Biochemist: The target is chorismate pyruvate-lyase from Pseudomonadota.

Target sequence: MSHPALTQLRALRYYDEIPELDAQLRDWLLLEDSMTRRFEQQGKRVTVTLIREDFVNRDEIAQEAALLPVDERYWLREILLCADDEPWLAGRTVVPASTLCGPELALQNLGKTPLGRYLFTSSTLTRDFIEIGKHAELWGRRSRLRLSGKPLLLTELFLPASPLY

Starting minibinder sequence: SAYEEALQEVKTERDFERIKDNFGQGKGYYERDARDRDLSRRDRAMARVFLSHAQQFFAAVQRHWRRYLRARR

Backbone model:
Amino acid sequence: MSHPALTQLRALRYYDEIPELDAQLRDWLLLEDSMTRRFEQQGKRVTVTLIREDFVNRDEIAQEAALLPVDERYWLREILLCADDEPWLAGRTVVPASTLCGPELALQNLGKTPLGRYLFTSSTLTRDFIEIGKHAELWGRRSRLRLSGKPLLLTELFLPASPLY
Amino acid sequence: SAYEEALQEVKTERDFERIKDNFGQGKGYYERDARDRDLSRRDRAMARVFLSHAQQFFAAVQRHWRRYLRARR
């Protein structure tokens, strides 16, 4: 049932501080602009494979729970972001129900629309923190982002076909 | 406005130009999706909603930036 890439994403272990990264890793892992756009700049057609979108209880987001406000339920979105149909990134987005008001209600209806395309065109985005993580030889990052001051958590695992490697 | 907190993060010409560039790229993709007959009626309708949100946000950014520049001379 669970996609293998999302299992690996949930196995990421995060450094206490941003580790020493070579120039290529730093350029990709610490990107502050849209990852969707970065993939497009590689000359790729970017698509989303939607794995899961659903409301879940706090117990189902135990890894993220301490990083987000307590809420009755959370919108969970898990996807693969693909470049020319090759999965380059697994994404896991957790949104407290309290964030889903006003313009942010649209987050529930993203479907196959890349999250980054919406985030960077419909609000200014701020980032409370970014954590760099690793599982086996795969790099990942996790950020708490704010849209109009309302938080969400975005976790990304860079898959072997991506340019990081 | 609904964007007040977000607009407070637009402080430099670089900030504005980044948002403008993101808007231009996103608008093109939403317009293409809105007319793409290979997508479902629902997906085309959602693309139009996202386009509208992007247009409203960028209009608010443009108004904010003009006022910001006038206030600084």

Structural biologist: All structures and effects on binding here are computed from a model's assessment of the predicted interface, rather than measured.

Biochemist: What does R18E do in the binder's second helix?

Structural biologist: It is computed to be unfavorable, so the starting design stays. R18 only grazes the target's D33, and with glutamate the binder cannot be placed reliably. Bringing a negative charge near that aspartate may cause repulsion.

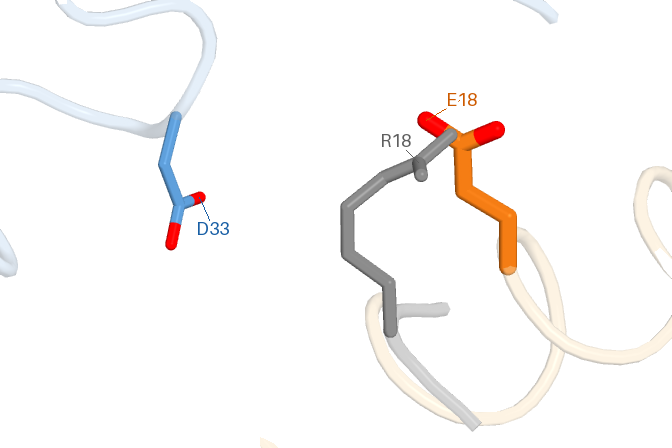
R18E beside target D33, with the old side chain in gray, the new one in orange and target residues in blue. Dashes in these pictures mark polar contacts in a single prediction; the discussion ignores those that don't recur across predictions.

Biochemist: What about R18G, together with A54H in the third helix?

Structural biologist: This variant is less likely to bind than the start, by the model, and is dropped. Its position on the target is uncertain. Glycine may loosen the helix, while histidine may crowd target T121, where the small A54 rests. Either could be responsible.

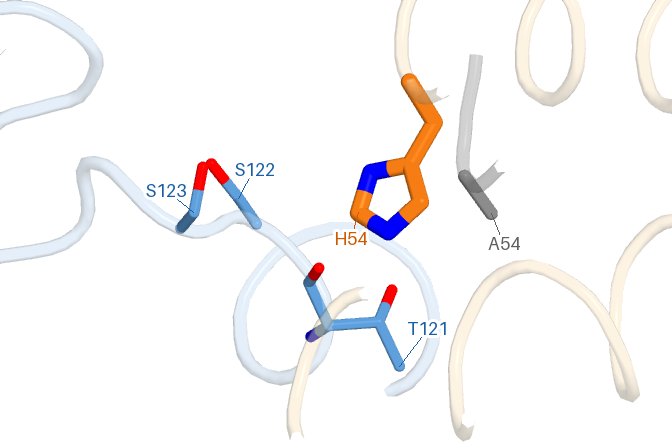
A54H with target T121, S122 and S123.

Biochemist: And Y29A in the second helix?

Structural biologist: That mutation is computed to be favorable and gives the best design so far. Y29 hydrogen-bonds to target E40 and lies against E40 and R117. Alanine keeps only the R117 contact, but the binder's Q25 takes up a bond to E40. Removing the bulky ring may let neighboring residues settle more comfortably.

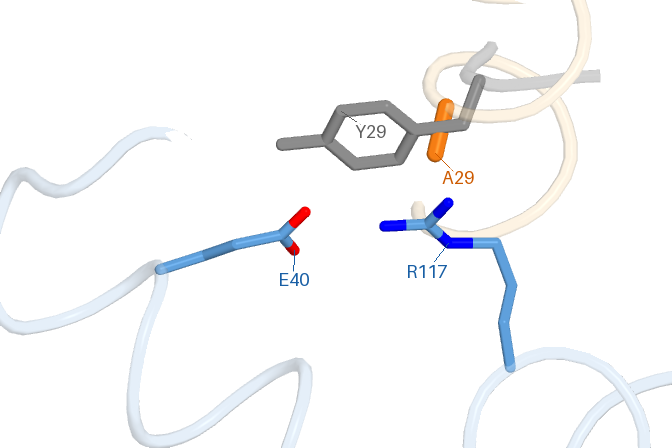
Y29A with target E40 and R117.

Biochemist: How does F50I fare in the third helix?

Structural biologist: By the model, binding becomes far less likely, so F50 stays. Its ring nestles among target A106, N109, L110, T113 and Y118, whereas isoleucine yields no dependable arrangement. Although also hydrophobic, a shorter, branched side chain probably cannot fill the same space.

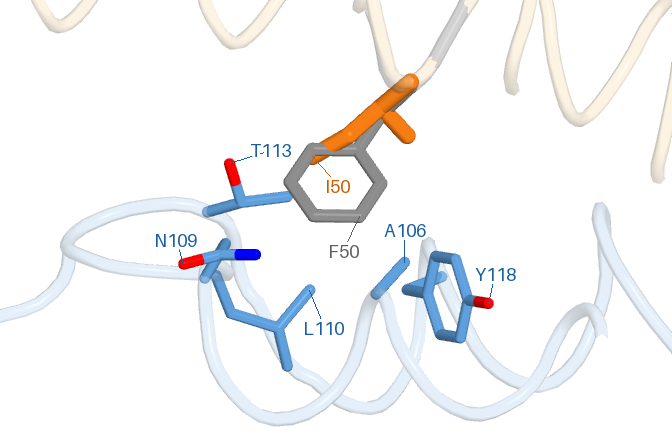
F50I among target A106, N109, L110, T113 and Y118.

Biochemist: What happens with A6G in the first helix?

Structural biologist: Predicted binding is essentially unchanged, and alanine is retained. Glycine gives up the packing against target T124 but preserves the hydrogen bond to it, which uses the binder's backbone. The methyl group seems to contribute little.

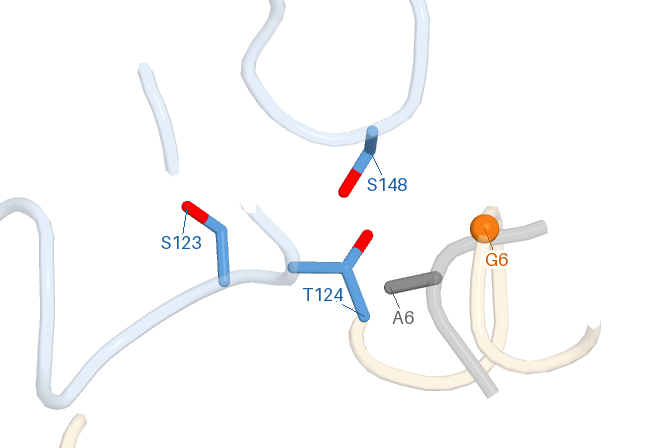
A6G with target S123, T124 and S148.

Biochemist: And F57G in the third helix?

Structural biologist: It is computed to be strongly unfavorable and is set aside. F57 covers target T121, S122 and S123, and without it the model finds no convincing complex. Glycine removes that broad contact surface and may also destabilize the helix.

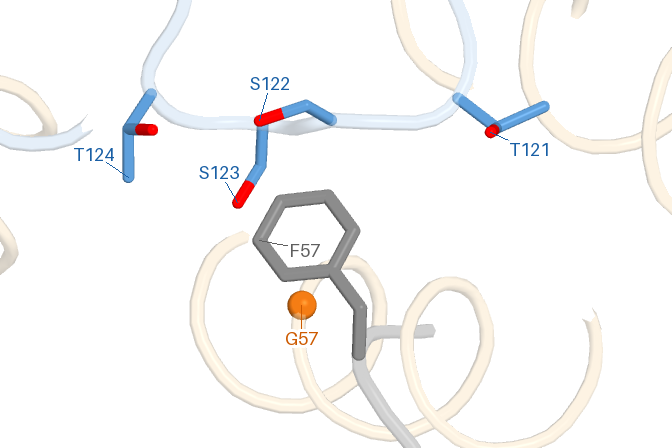
F57G with target T121 through T124.

Biochemist: Suppose E9M in the first helix comes with D36L in a loop?

Structural biologist: The pair makes binding much less likely, by the model, so neither is kept. E9 touches target T124, and D36 forms a salt bridge with target R45. The variant has no reliable placement. Leucine cannot replace that charge pairing, but the methionine could be costly too.

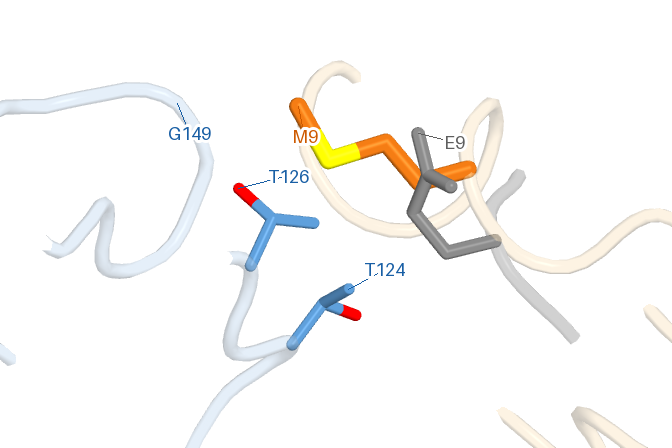
E9M with target T124, T126 and G149.

Biochemist: What does Y30F do in the second helix?

Structural biologist: The change is computed to be unfavorable, and tyrosine remains. Y30 lies against target T113 and R117, while phenylalanine touches R117 and T121. Elsewhere, binder Q25 loses its bond to target E40, and binder R32 approaches the similarly charged R117. Losing the hydroxyl may shift how the helix sits.

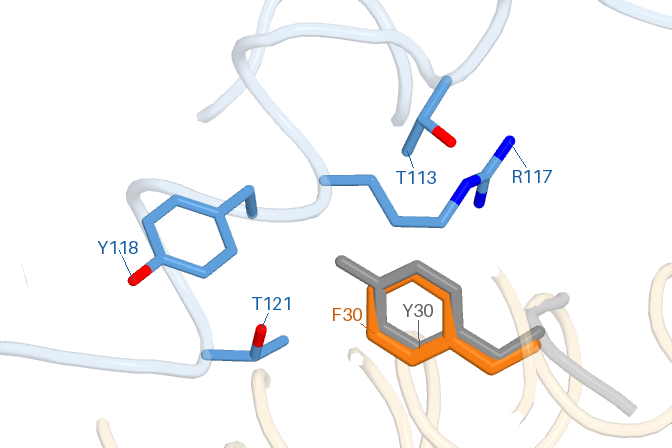
Y30F with target T113, R117, Y118 and T121.

Biochemist: And Q25Y, on the same helix?

Structural biologist: This variant is more likely to bind, by the model, and becomes the best design so far. Like glutamine, tyrosine touches target R37 and hydrogen-bonds to E40, but it also rests against E40. A ring plausibly suits the hydrocarbon stretches of these charged side chains.

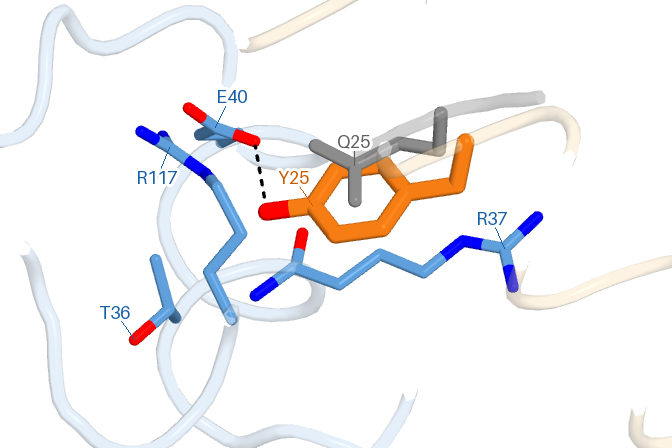
Q25Y with target T36, R37, E40 and R117.

Biochemist: How about N22L, one helical turn earlier?

Structural biologist: That is computed to be highly unfavorable, so N22 stays. Both side chains touch target F120, but only asparagine hydrogen-bonds to target R37. Binder E9 also loses contact with target T124. Since leucine is roughly similar in size, the missing polar amide is the likely cause.

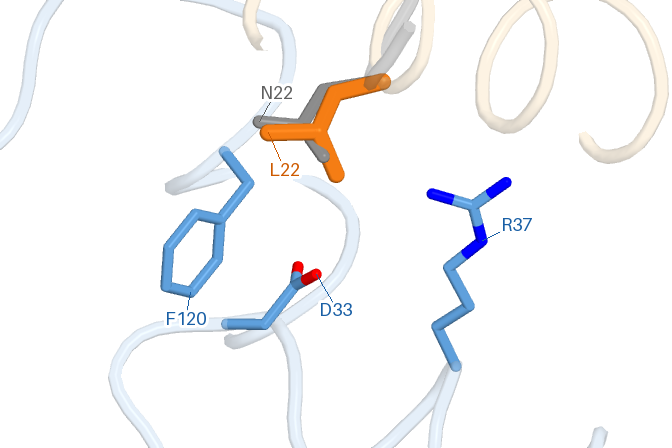
N22L with target D33, R37 and F120.

Biochemist: Back in the third helix, what about F57M?

Structural biologist: The model makes this variant less likely to bind, and phenylalanine is kept. Methionine touches target P103 instead of the stretch from T121 to T124. Binder A6 loses its backbone bond to that stretch, and E9 and A54 lose contacts there. Despite new contacts elsewhere, the ring appears important for seating this region.

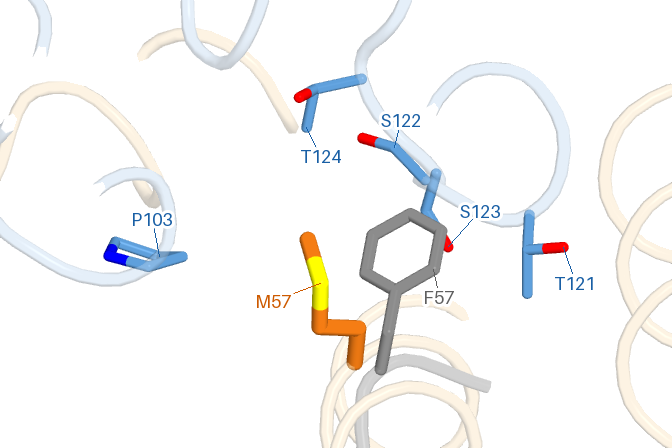
F57M with target P103 and T121 through T124.

Biochemist: What if D21E and Y25W come together in the second helix?

Structural biologist: They are computed to be about neutral and are not carried forward. Glutamate preserves the salt bridge to target R37. Tryptophan keeps tyrosine's contacts and also reaches target S34, T36 and R117. The extra contact brings no evident gain, though the mutations could offset each other.

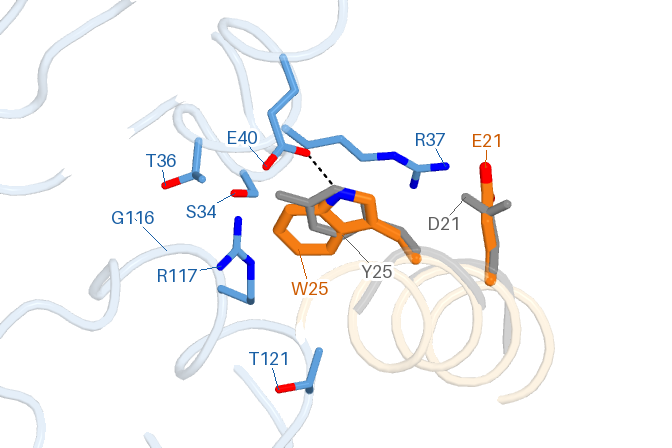
Y25W and D21E with target residues including S34, T36, R37, E40 and R117.

Biochemist: And A6Q in the first helix, with Y25F in the second?

Structural biologist: Together they are computed to be strongly favorable, and both join the best design so far. Q6 keeps the backbone bond to target T124 and adds hydrogen bonds to E104, S148 and the T124 backbone. F25 gives up the bond to target E40 while lying across R37, E40 and Q41. A salt bridge also appears between binder D43 and target K112. Glutamine's network is a plausible contributor, but this variant cannot separate the mutations.

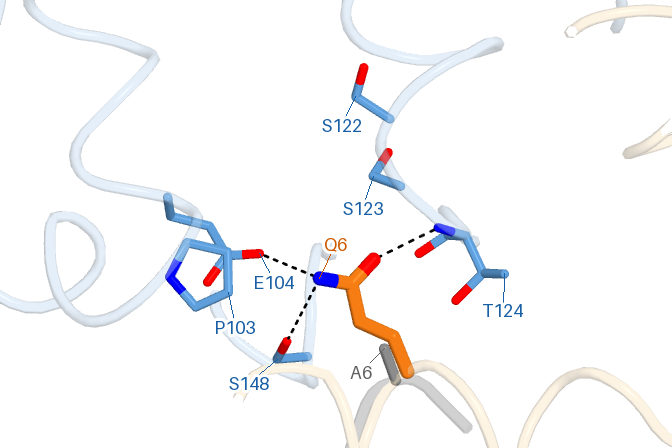
A6Q with target residues including E104, S123, T124 and S148.

Biochemist: What comes of R18V with F25D, both in the second helix?

Structural biologist: Binding is less likely, by the model, so neither is adopted. Valine loses the salt bridge that R18 now makes with target D33. D25 trades the ring's packing for a salt bridge with target R37, while binder D21 loses its own. The two aspartates may compete for that arginine, although either mutation could explain the decline.

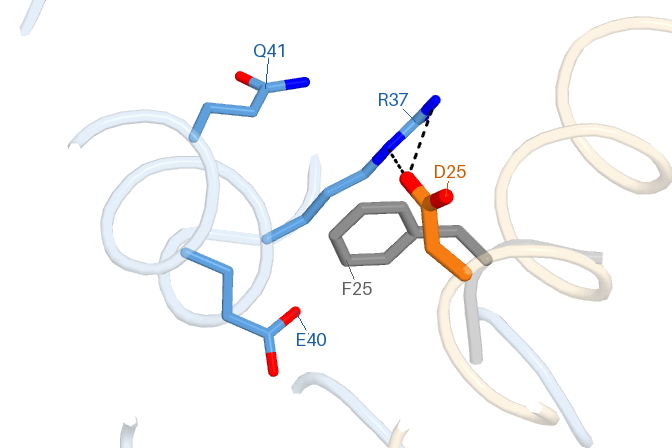
F25D with target R37, E40 and Q41.

Biochemist: How does Q6S fare in the first helix?

Structural biologist: It is computed to be unfavorable, leaving Q6 in place. Serine retains the backbone bond to target T124 and a bond to S148, but loses those to E104 and the T124 backbone. This single mutation suggests that glutamine's reach matters as well as its polarity.

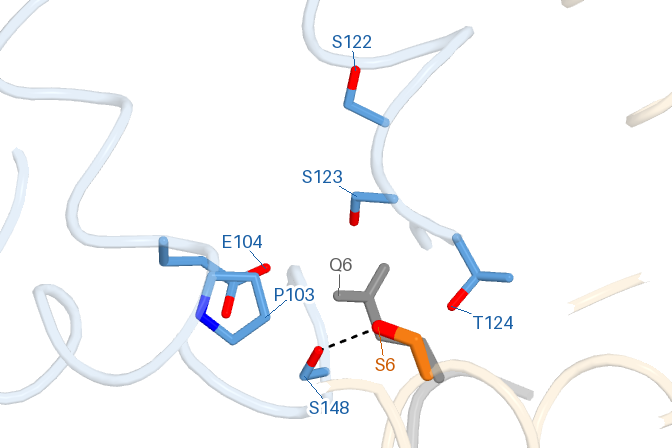
Q6S with target residues including E104, S123, T124 and S148.

Biochemist: And F25H in the second helix?

Structural biologist: The variant is about as likely to bind, by the model, so F25 stays. Histidine still leans on target R37 and replaces packing against E40 and Q41 with a hydrogen bond to E40. This site seems to accept both polar and nonpolar rings.

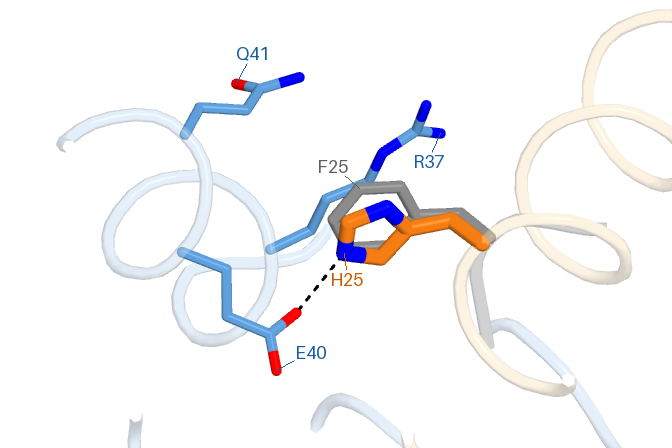
F25H with target R37, E40 and Q41.

Biochemist: Which design is best overall?

Structural biologist: The one carrying A6Q, Q25F and Y29A relative to the start. By the model, it is far more likely to bind than the starting design, and its interface is predicted with confidence.

Final sequence: SAYEEQLQEVKTERDFERIKDNFGFGKGAYERDARDRDLSRRDRAMARVFLSHAQQFFAAVQRHWRRYLRARR

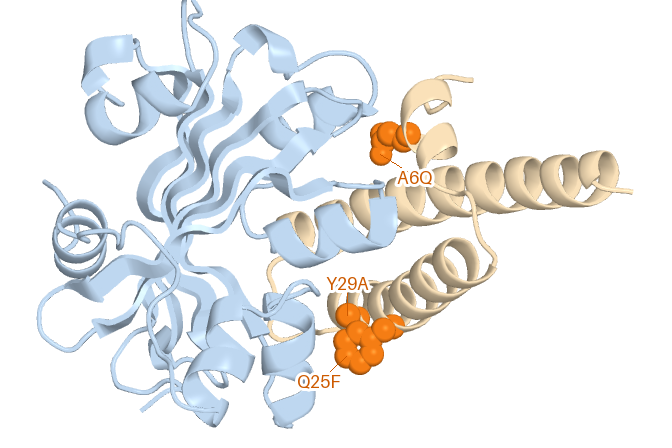
The final complex, with the target in pale blue, the binder in pale orange and side chains that differ from the start as orange spheres.

Biochemist: So what does this target want from a binder?

Structural biologist: The predictions favor two aromatic anchors on the binder's third helix: F50 against the target patch around L110 and Y118, and F57 over target T121 to S123. On the first helix, they favor glutamine at position 6, long and polar enough to bond with target E104, T124 and S148.

On the second helix, they favor N22 bonding to target R37, a ring at position 25 across target R37 and E40, and a small A29 beside Y30 near target R117. Salt bridges link binder R18, D21 and D36 to target D33, R37 and R45, respectively, though their individual worth is less certain.

The predictions argue against replacing either anchor, even with a hydrophobic chain, and against putting an acid at position 18, making position 22 nonpolar, shortening Q6 or removing the Y30 hydroxyl. Bulk helps only where it fits: tyrosine is computed to be favorable over glutamine at position 25, yet unfavorable compared with alanine at position 29.